Client: The target is YHS domain-containing protein, and the binder is an antibody Fv. Every structure and outcome we discuss is a model's prediction, not a laboratory measurement.

Target sequence: MISPFKAAATALMIASSAAGFAHAADENNVAAGLTAAGAPLGLHGSDPVALIEIGNRVEGRADYTVVEDGVAYYFATKANMNAFKKNPDRYLPQNGGFCTFGVSVGKKFDGDPQYAAVRDGKLYVFLNEDIFRNFQKDEAGTIAKAEKNWQKIQHTAATDL

Starting VH and VL sequences: VH: EVQLVESGGGLVQPGGSLRLSCAASGFTISSWDMSWVRQAPGKGLEWVSLINKAGATYYADSVKGRFIISRDNSKNTLYLQMNSLRAEDTAVYYCARVLLLNISAVWGQGTTVTVSS VL: DIQLTQSPSFLSASVGDRVTITCRASQGSSSLSAWYQQKPGKAPKLLIYGADNLYSGVPSRFSGSGSGTEFKLTISSLQPEDFATYYCQQDYSGGTTTFGQGTRLEIK

In silico complex, binder last:
């Protein structure tokens, strides 16, 4: 929907692109700026297949990129990229890749894949080492609160929470 | 293991300047949000300033325009440059490592600043 | 500006008592709360964050509750080492925070 009050007619095309970018950033933890694939980078450039399958953070390569739901993900290998393409839902981070503890208290903080847990095949990421250690004292409780809160805050910008 | 040690406190006249230092050990300061909190004699805690990992800075209204938070990553040290000091700036100044938002779990023992003629 | 008022400001209680300290924001909803313990000449220690999360190493007799404008710290069975001053804190969107004025807890 383009308002005539936005008198710059060229803003029409830019506004469409900006709206898509802003929506992805509301729902997904992404780095500032766009990758060569035209979408912002998720998971700090970490390979989500490696996080799920081997439990370690592995830096992905821009050569192996998949855009899913407006977010660019990098992969360490072509095999990992292809596994993600086949079943993205298996490898996408929970809570949009925001810190799961943050979501459990109604906030959207950066999720750092350096601090990650895989539980029941699902990827959770956390803000820092302190938060991760404290999450480990009540994992099920934190995950349950985050799941409930995510339904409420998923579409809300971090700055409005 | 993880430690914060403040220094640079002392006696200073109103209108003067002072720079506080906070040496961090056991962790890399640039990977954390860092904060200054002060406590006037016999009074409660008052938040002063925060610098996030991206380098954005935030200040309490009472110090905005007079105090500057910064860090030197090569020295693993946080700073608070305090200018145009007033008697009400007299306090113990604590350096803290932020857990989330402005909530802090790792604190130094503080350094005392006295502003008096 | 939002002020945090703690009640009571001073509390005298016996070992074994259950004590509750209340923190109220003067207006508006706040985002996250915390509770700190401070003993004379020492830095504050974090007890509770995010209303009800117990920080690592804090005894389980401490608990937090509340939301919106009212938060509580409860000590279920007071121990001699618990006499101290307690501070609540609320963190606000936009990068600012305030502390309550403190509650001094003394053991009878």
């Amino acid at each position: 929907m383009i308002s005539p009050f936005k008198a710059a007619a060229t803003a029409l095309m830019i506004a469409s692109s900006a709206a898509g970018f802003a929506h992805a950033a509301d729902e997904n933890n992404v780095a500032a700026g766009l990758t060569a694939a035209g979408a912002p980078l998720g998971l700090h450039g970490s390979d989500p297949v490696a996080l799920i399958e081997i439990g370690n953070r592995v830096e992905g390569r821009a050569d192996y990129t998949v855009v899913e739901d407006g977010v660019a993900y990098y992969f360490a290998t072509k095999a990992n990229m292809n596994a993600f393409k086949k079943n993205p839902d298996r490898y996408l981070p929970q809570n949009g890749g925001f810190c799961t503890f943050g979501v459990s208290v109604g906030k959207k903080f950066d999720g750092d894949p350096q601090y990650a847990a895989v539980r029941d095949g699902k990827l959770y990421v956390f803000l820092n080492e302190d938060i991760f250690r404290n999450f480990q004292k009540d994992e099920a409780g934190t995950i349950a609160k985050a799941e409930k809160n995510w339904q409420k805050i998923q579409h809300t910008a971090a700055t409005d929470l | 293991e993880v430690q914060l040690v403040e220094s640079g406190g002392g006696l200073v006249q109103p209108g003067g300047s002072l720079r506080l230092s906070c040496a961090a050990s056991g962790f890399t300061i640039s990977s954390w949000d860092m904060s200054w909190v002060r406590q006037a004699p016999g009074k409660g805690l008052e938040w002063v300033s925060l610098i996030n990992k991206a380098g954005a800075t935030y200040y309490a209204d009472s110090v905005k325009g007079r105090f500057i938070i910064s860090r030197d990553n090569s020295k693993n040290t946080l700073y608070l440059q305090m200018n145009s000091l007033r008697a009400e700036d007299t306090a113990v100044y604590y350096c803290a490592r932020v857990l989330l938002l402005n909530i802090s779990a790792v604190w130094g023992q503080g350094t005392t600043v006295t502003v008096s003629s | 500006d939002i002020q945090l008022t703690q009640s009571p400001s001073f509390l005298s209680a016996s070992v074994g008592d259950r004590v509750t300290i209340t923190c109220r924001a003067s207006q508006g909803s706040s985002s996250l709360s915390a509770w700190y313990q401070q003993k004379p000449g020492k830095a504050p220690k974090l007890l509770i964050y995010g209303a009800d999360n117990l920080y690592s190493g804090v005894p389980s007799r401490f608990s937090g509750s509340g939301s919106g404008t009212e938060f509580k710290l409860t000590i279920s069975s007071l121990q001699p080492e618990d006499f101290a001053t307690y501070y609540c804190q609320q963190d606000y969107s936009g990068g600012t925070t305030t502390f309550g004025q403190g509650t001094r807890l003394e053991i009878k």

Client: Take the starting design as the parent sequence. Would VL S30N, in CDR-L1, be considered an affinity-maturing change?

Consultant: No, predicted affinity stays flat, so the parent sequence keeps S30. Numbering here is sequential along each chain. VL S30 has no lasting contact with the target in this model. N30 gains several: its backbone hydrogen-bonds to target K107, its side chain hydrogen-bonds to the backbone of target D160, and it rests against target L161. The contacts don't explain why these additions bring no predicted benefit.

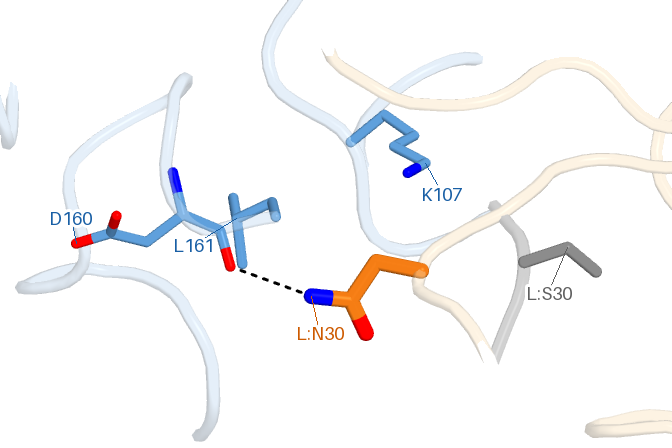
VL S30N near target K107, D160 and L161, with the old side chain in gray, the new one in orange and the target's residues in blue. Only one of the repeated predictions is pictured each time, with dashes for its possible hydrogen bonds; the description keeps to bonds found in a majority of the models.

Client: Is it true that VL Y49Q, a framework mutation beside CDR-L2, would leave binding to the target unaffected?

Consultant: No, binding is predicted to drop, and Y49 stays. In the parent sequence, VL Y49 lies against target F101 and N134. Q49 still reaches F101 but loses N134. A likely reason is that glutamine has no aromatic ring, so it offers less surface to this part of the target.

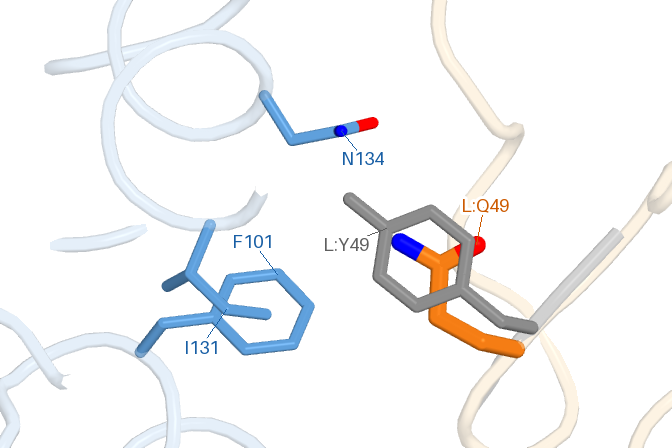
VL Y49Q near target F101, I131 and N134.

Client: What would you expect if VL L32Y, in CDR-L1, were applied to the binder and then tested against the target?

Consultant: Expect weaker binding, according to the prediction; L32 is retained. VL L32 sits against target V105 and K107, and Y32 meets the same two residues. The contact pattern therefore doesn't account for the loss. All it shows is that a larger, more polar side chain can keep both neighbors and still rank lower.

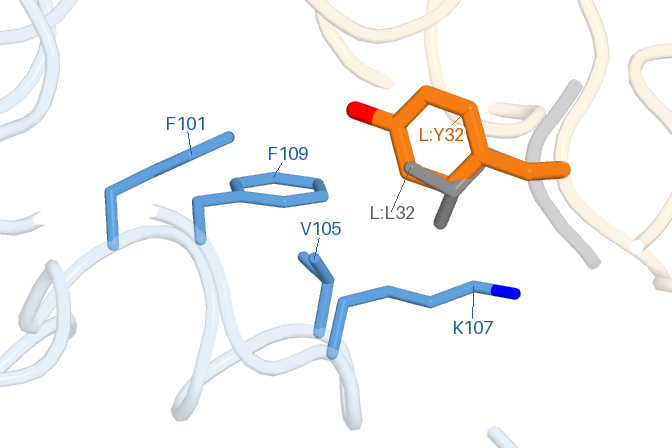
VL L32Y near target F101, V105, K107 and F109.

Client: Next, three mutations in one trial: VH L100M in CDR-H3, VL Y55Q in CDR-L2 and VL G94S in CDR-L3. Do they sacrifice binding strength together?

Consultant: No, predicted strength improves, and all three mutations enter the parent sequence. VH L100 lies against target F109 and I131; M100 keeps both and adds F101. VL Y55 rests on target N134, while Q55 makes only slight contact there. VL position 94 has no lasting target contact as either glycine or serine. Methionine's long, nonpolar side chain may suit this greasy patch, but the trial can't say which mutation earns the gain.

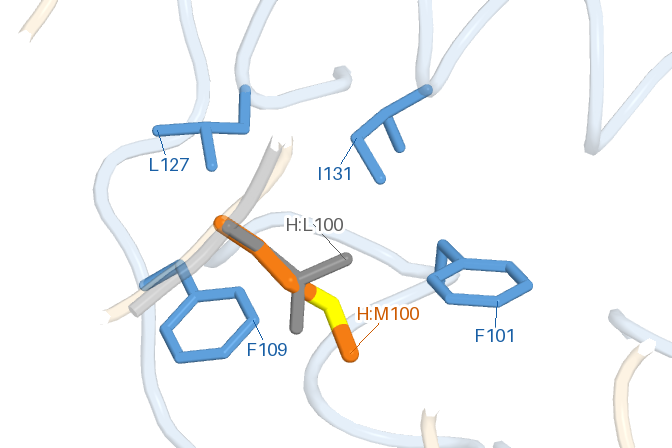
VH L100M near target F101, F109, L127 and I131.

Client: From that updated parent sequence, would VH R97K and L99F, both in CDR-H3, plus VL S56I in CDR-L2, be considered an affinity-maturing change?

Consultant: No, the set is predicted to erode affinity badly, and none of it is kept. VH K97 preserves R97's salt bridge with target D130. VH F99 keeps L99's backbone hydrogen bond to target N128 and its contacts with D130 and I131, and adds N134. VL S56 hydrogen-bonds to target K137, whereas I56 lies against R133 and N134 instead. The binding pose also shifts: the backbone of VL L54 picks up a hydrogen bond to K137, while VL N53 loses target F101. Isoleucine's inability to hydrogen-bond through its side chain may contribute, but the three effects can't be separated.

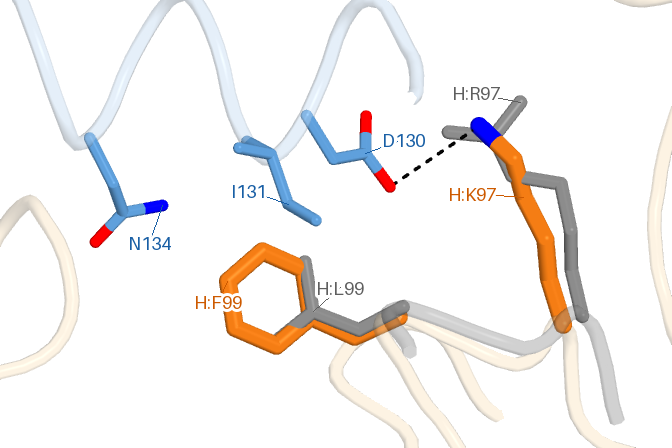
VH R97K and L99F near target D130, I131 and N134.

Client: Is it true that VH R97K in CDR-H3, VL Y49F in the framework and VL D52Y in CDR-L2 would together leave binding to the target unaffected?

Consultant: No, binding is predicted to drop, and the parent sequence is unchanged. VH K97 again keeps the salt bridge with target D130. VL Y49 contacts target F101 and N134 and also hydrogen-bonds to N134; F49 keeps the contacts but not the hydrogen bond. VL D52 only grazes target K145, while Y52 lies firmly against it. Phenylalanine lacks tyrosine's hydroxyl, so the lost hydrogen bond is a plausible cost, though not one this trial isolates.

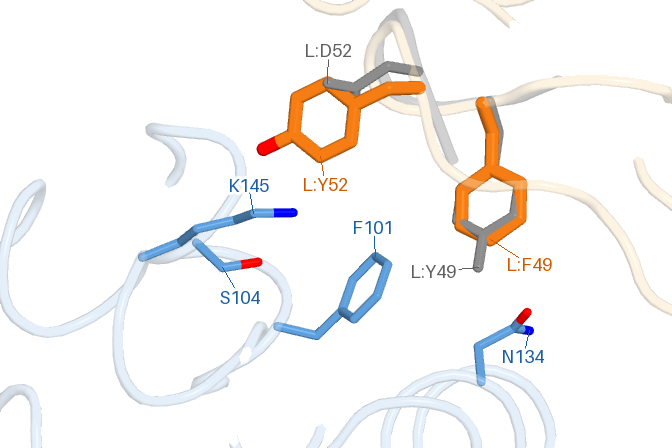
VL Y49F and D52Y near target F101, S104, N134 and K145.

Client: What would you expect if VH L99T and M100Y, in CDR-H3, and VL Y49V, in the framework, were applied together and then tested against the target?

Consultant: Expect much weaker binding, on the prediction; all three are dropped. In the parent sequence, VH L99 contacts target D130 and I131 and makes a backbone hydrogen bond to N128. VH M100 covers target F101, F109 and I131, and VL Y49 engages F101 and N134. For the triple mutant, the model can't settle on a reliable placement, so there are no new contacts to interpret and no single mutation to blame.

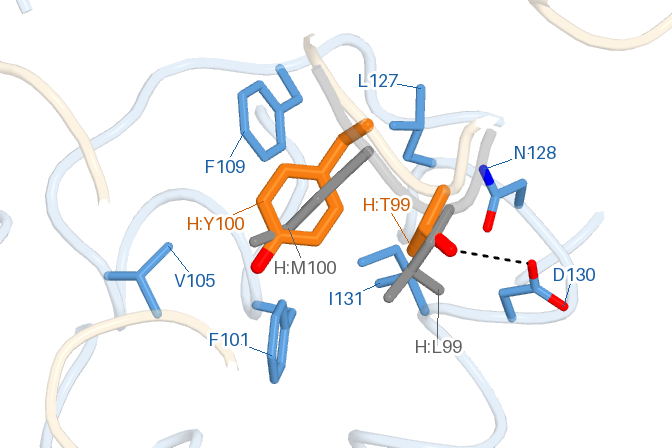
VH L99T and M100Y and the target residues around them, including F101, F109, N128 and I131.

Client: Does VL D91A, in CDR-L3, sacrifice binding strength?

Consultant: No, predicted strength improves, and A91 joins the parent sequence. Neither D91 nor A91 has a lasting target contact. The one recorded gain is elsewhere, a hydrogen bond from the backbone of VL S31 to target K107. Removing a charge that has no partner on the target may help, but the contacts give only thin support for any explanation. As a single mutation, though, D91A can be credited with the predicted gain.

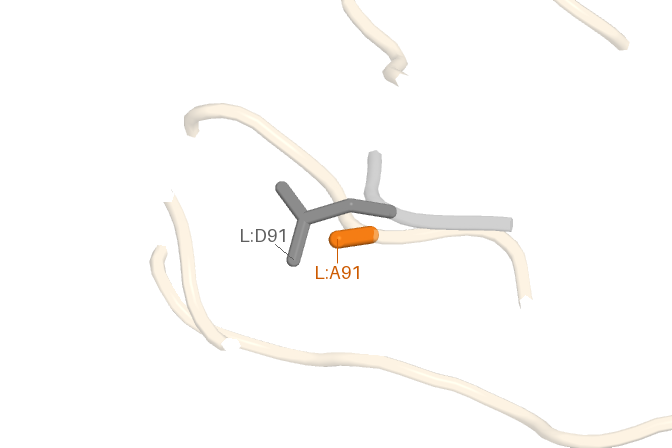
VL D91A, with no target residue close enough to be drawn.

Client: Would VH K53H, in CDR-H2, be considered an affinity-maturing change?

Consultant: No, it is predicted to erode affinity severely, so K53 stays. VH K53 forms a salt bridge with target D110. H53 gives that up for a hydrogen bond to target Y115, and VL N53 loses its contact with target F101. Histidine is often uncharged near neutral pH, which probably makes it a poorer partner for an aspartate than lysine is.

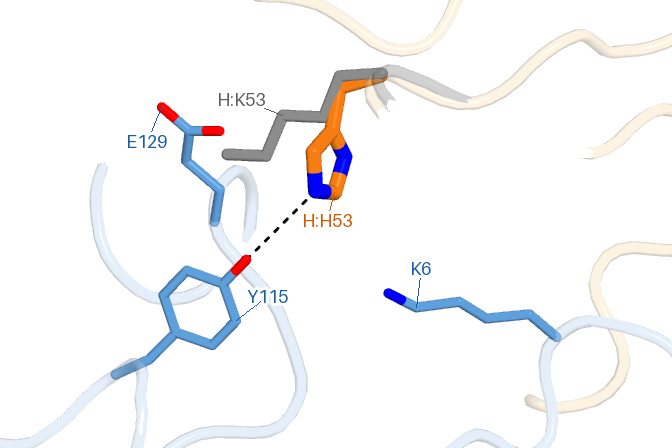
VH K53H near target K6, Y115 and E129.

Client: Is it true that VH W32L, in CDR-H1, would leave binding to the target unaffected?

Consultant: No, binding is predicted to drop sharply, and W32 remains. VH W32 spreads across target N128, E129 and D130, while L32 contacts only N128. The likely reason is size: leucine is much smaller than tryptophan and has no aromatic surface to cover all three.

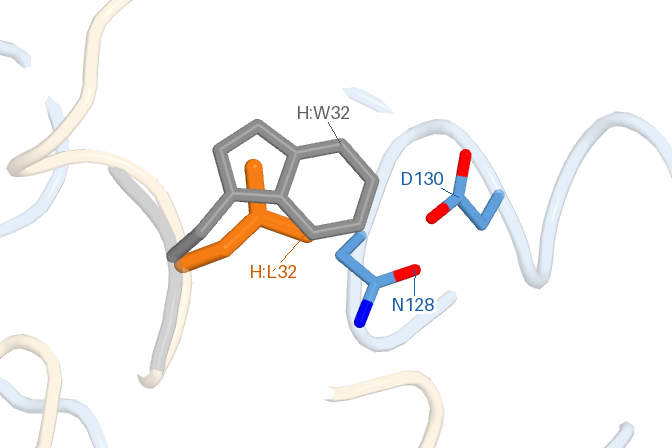
VH W32L near target N128 and D130.

Client: VL position 55, in CDR-L2, is now glutamine. What would you expect if VL Q55D were applied to the binder and then tested against the target?

Consultant: Expect roughly unchanged binding, by the prediction; the parent sequence keeps Q55. Both Q55 and D55 make only slight contact with target N134 and K137. With so little contact either way, the identity of this side chain probably matters little, even when the swap adds a negative charge.

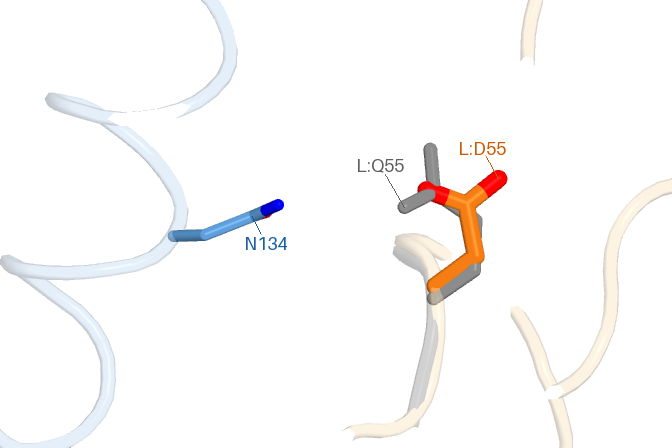
VL Q55D near target N134.

Client: Do VL S30T in CDR-L1, Y49E in the framework and N53Q in CDR-L2 sacrifice binding strength when combined?

Consultant: Yes, a great deal of predicted strength is sacrificed, and none of the three is kept. In the current parent sequence, the side chain of VL S30 hydrogen-bonds to the backbone of target D160 and L161; T30 has no lasting contact. VL Y49 lies against target F101 and hydrogen-bonds to N134, but E49 only brushes both. VL Q53 still covers F101, as N53 does. Farther away, VH K53 loses its salt bridge with target D110, and VL L32 loses V105. Replacing an aromatic ring with a charged side chain beside F101 may be costly, but the trial doesn't isolate it.

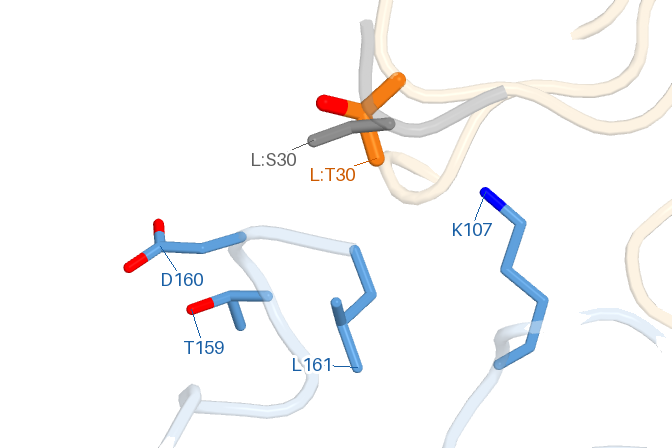
VL S30T near target K107, T159, D160 and L161.

Client: Would VL S30M and L32I, in CDR-L1, with VL G50L, in CDR-L2, be considered an affinity-maturing change?

Consultant: No, together they are predicted to erode affinity severely, and the parent sequence stands. VL M30 trades S30's hydrogen bonds for contacts with target T159, D160 and L161. VL I32 keeps K107 but loses V105. VL G50 just grazes V105, while L50 lies against F101 and V105. VH K53 gains a salt bridge with target D112 and a hydrogen bond to the backbone of L127, yet VH M100 and VL N53 both lose F101. The larger L50 may crowd them away from F101, but that is only an inference about a combined change.

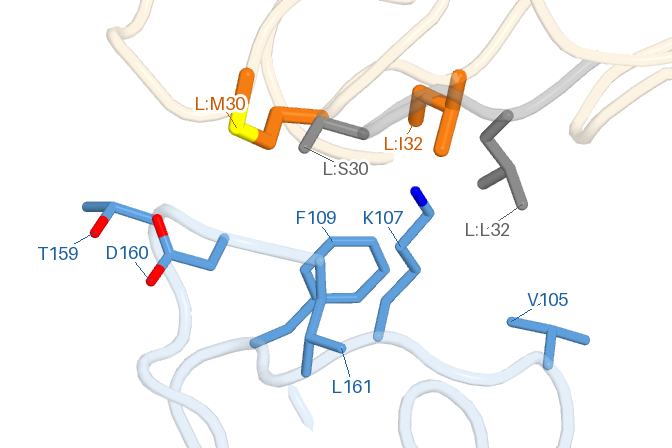
VL S30M and L32I near target V105, K107, F109, T159, D160 and L161.

Client: Is it true that VH K53Y, in CDR-H2, would leave binding to the target unaffected?

Consultant: No, binding is predicted to drop sharply, and K53 stays. The salt bridge between VH K53 and target D110 disappears, and Y53 finds no lasting contact to replace it. VH W32 also loses target E129. Tyrosine carries no positive charge to pair with the aspartate, which probably explains much of the loss.

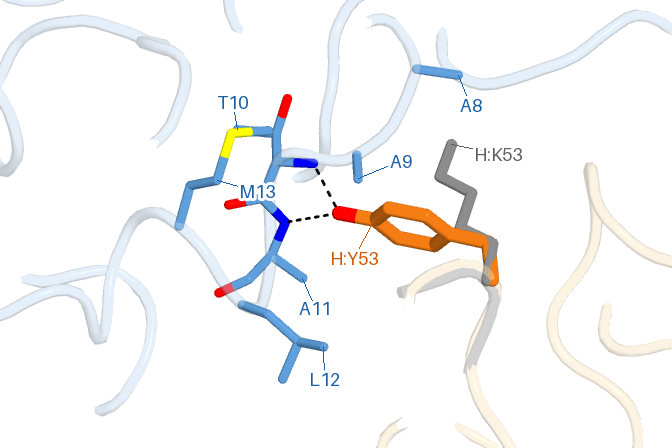
VH K53Y near target residues A8 to M13.

Client: What would you expect if VL N53A, in CDR-L2, were applied to the binder and then tested against the target?

Consultant: Expect much weaker binding, on the prediction; N53 is retained. VL N53 rests against target F101, which A53 hardly reaches. VL D52 gains a salt bridge with target K145, but VH K53 loses its own with D110. Alanine is probably too short to cover F101 as asparagine does.

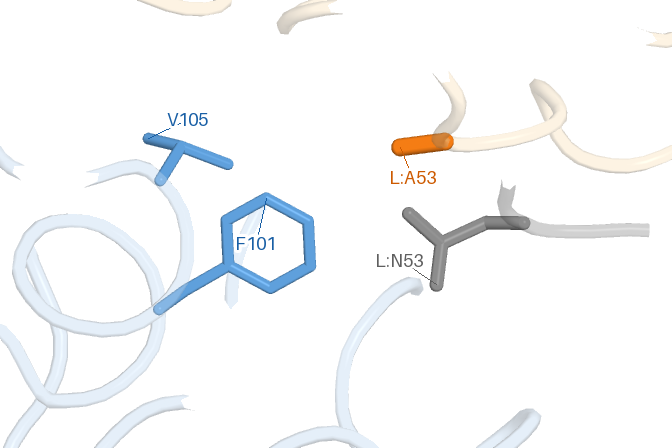
VL N53A near target F101 and V105.

Client: Which design is the overall best, and how does it compare with the start?

Consultant: The best is the parent sequence as it now stands: the starting design plus VH L100M and VL Y55Q, G94S and D91A. It is predicted to bind far better than the start.

Final VH and VL sequences: VH: EVQLVESGGGLVQPGGSLRLSCAASGFTISSWDMSWVRQAPGKGLEWVSLINKAGATYYADSVKGRFIISRDNSKNTLYLQMNSLRAEDTAVYYCARVLMLNISAVWGQGTTVTVSS VL: DIQLTQSPSFLSASVGDRVTITCRASQGSSSLSAWYQQKPGKAPKLLIYGADNLQSGVPSRFSGSGSGTEFKLTISSLQPEDFATYYCQQAYSSGTTTFGQGTRLEIK

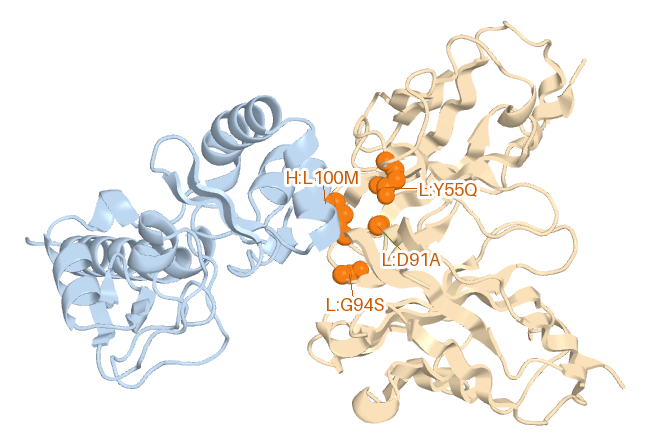
The whole final complex, with the target in pale blue, the binder in pale orange and the side chains that differ from the start as orange spheres.

Client: So what does this target want from a binder?

Consultant: The predictions favor a positive charge at VH 53, facing target D110: histidine and tyrosine each fail badly there on their own. They favor a broad aromatic at VH 32, where tryptophan covers target N128, E129 and D130 and leucine doesn't.

Around target F101, they favor asparagine at VL 53, since alanine alone costs a lot, and tyrosine at VL 49. Glutamine alone is worse at 49, and phenylalanine, valine and glutamate appear only in losing combinations. At VL 32, leucine is preferred: tyrosine alone is worse, and isoleucine was tried only in a losing set.

In CDR-H3, a flexible nonpolar side chain at VH 100 looks suitable for target F101, F109 and I131, though methionine arrived with two other mutations. Leucine at VH 99 and arginine at VH 97 are safest to keep, but their replacements were never tested alone. Lysine at 97 preserves the salt bridge with target D130, yet both sets containing it lose.

Other positions are more forgiving or less certain. VL 55 tolerates glutamine or aspartate, and VL 30 tolerates asparagine, while threonine and methionine at 30 appear only in losing sets. Alanine is favored over aspartate at VL 91, away from direct contact.

Above all, avoid giving up the VH K53 salt bridge, trimming the side chains that cover F101 or N128 to D130, and assuming that an added contact means stronger predicted binding.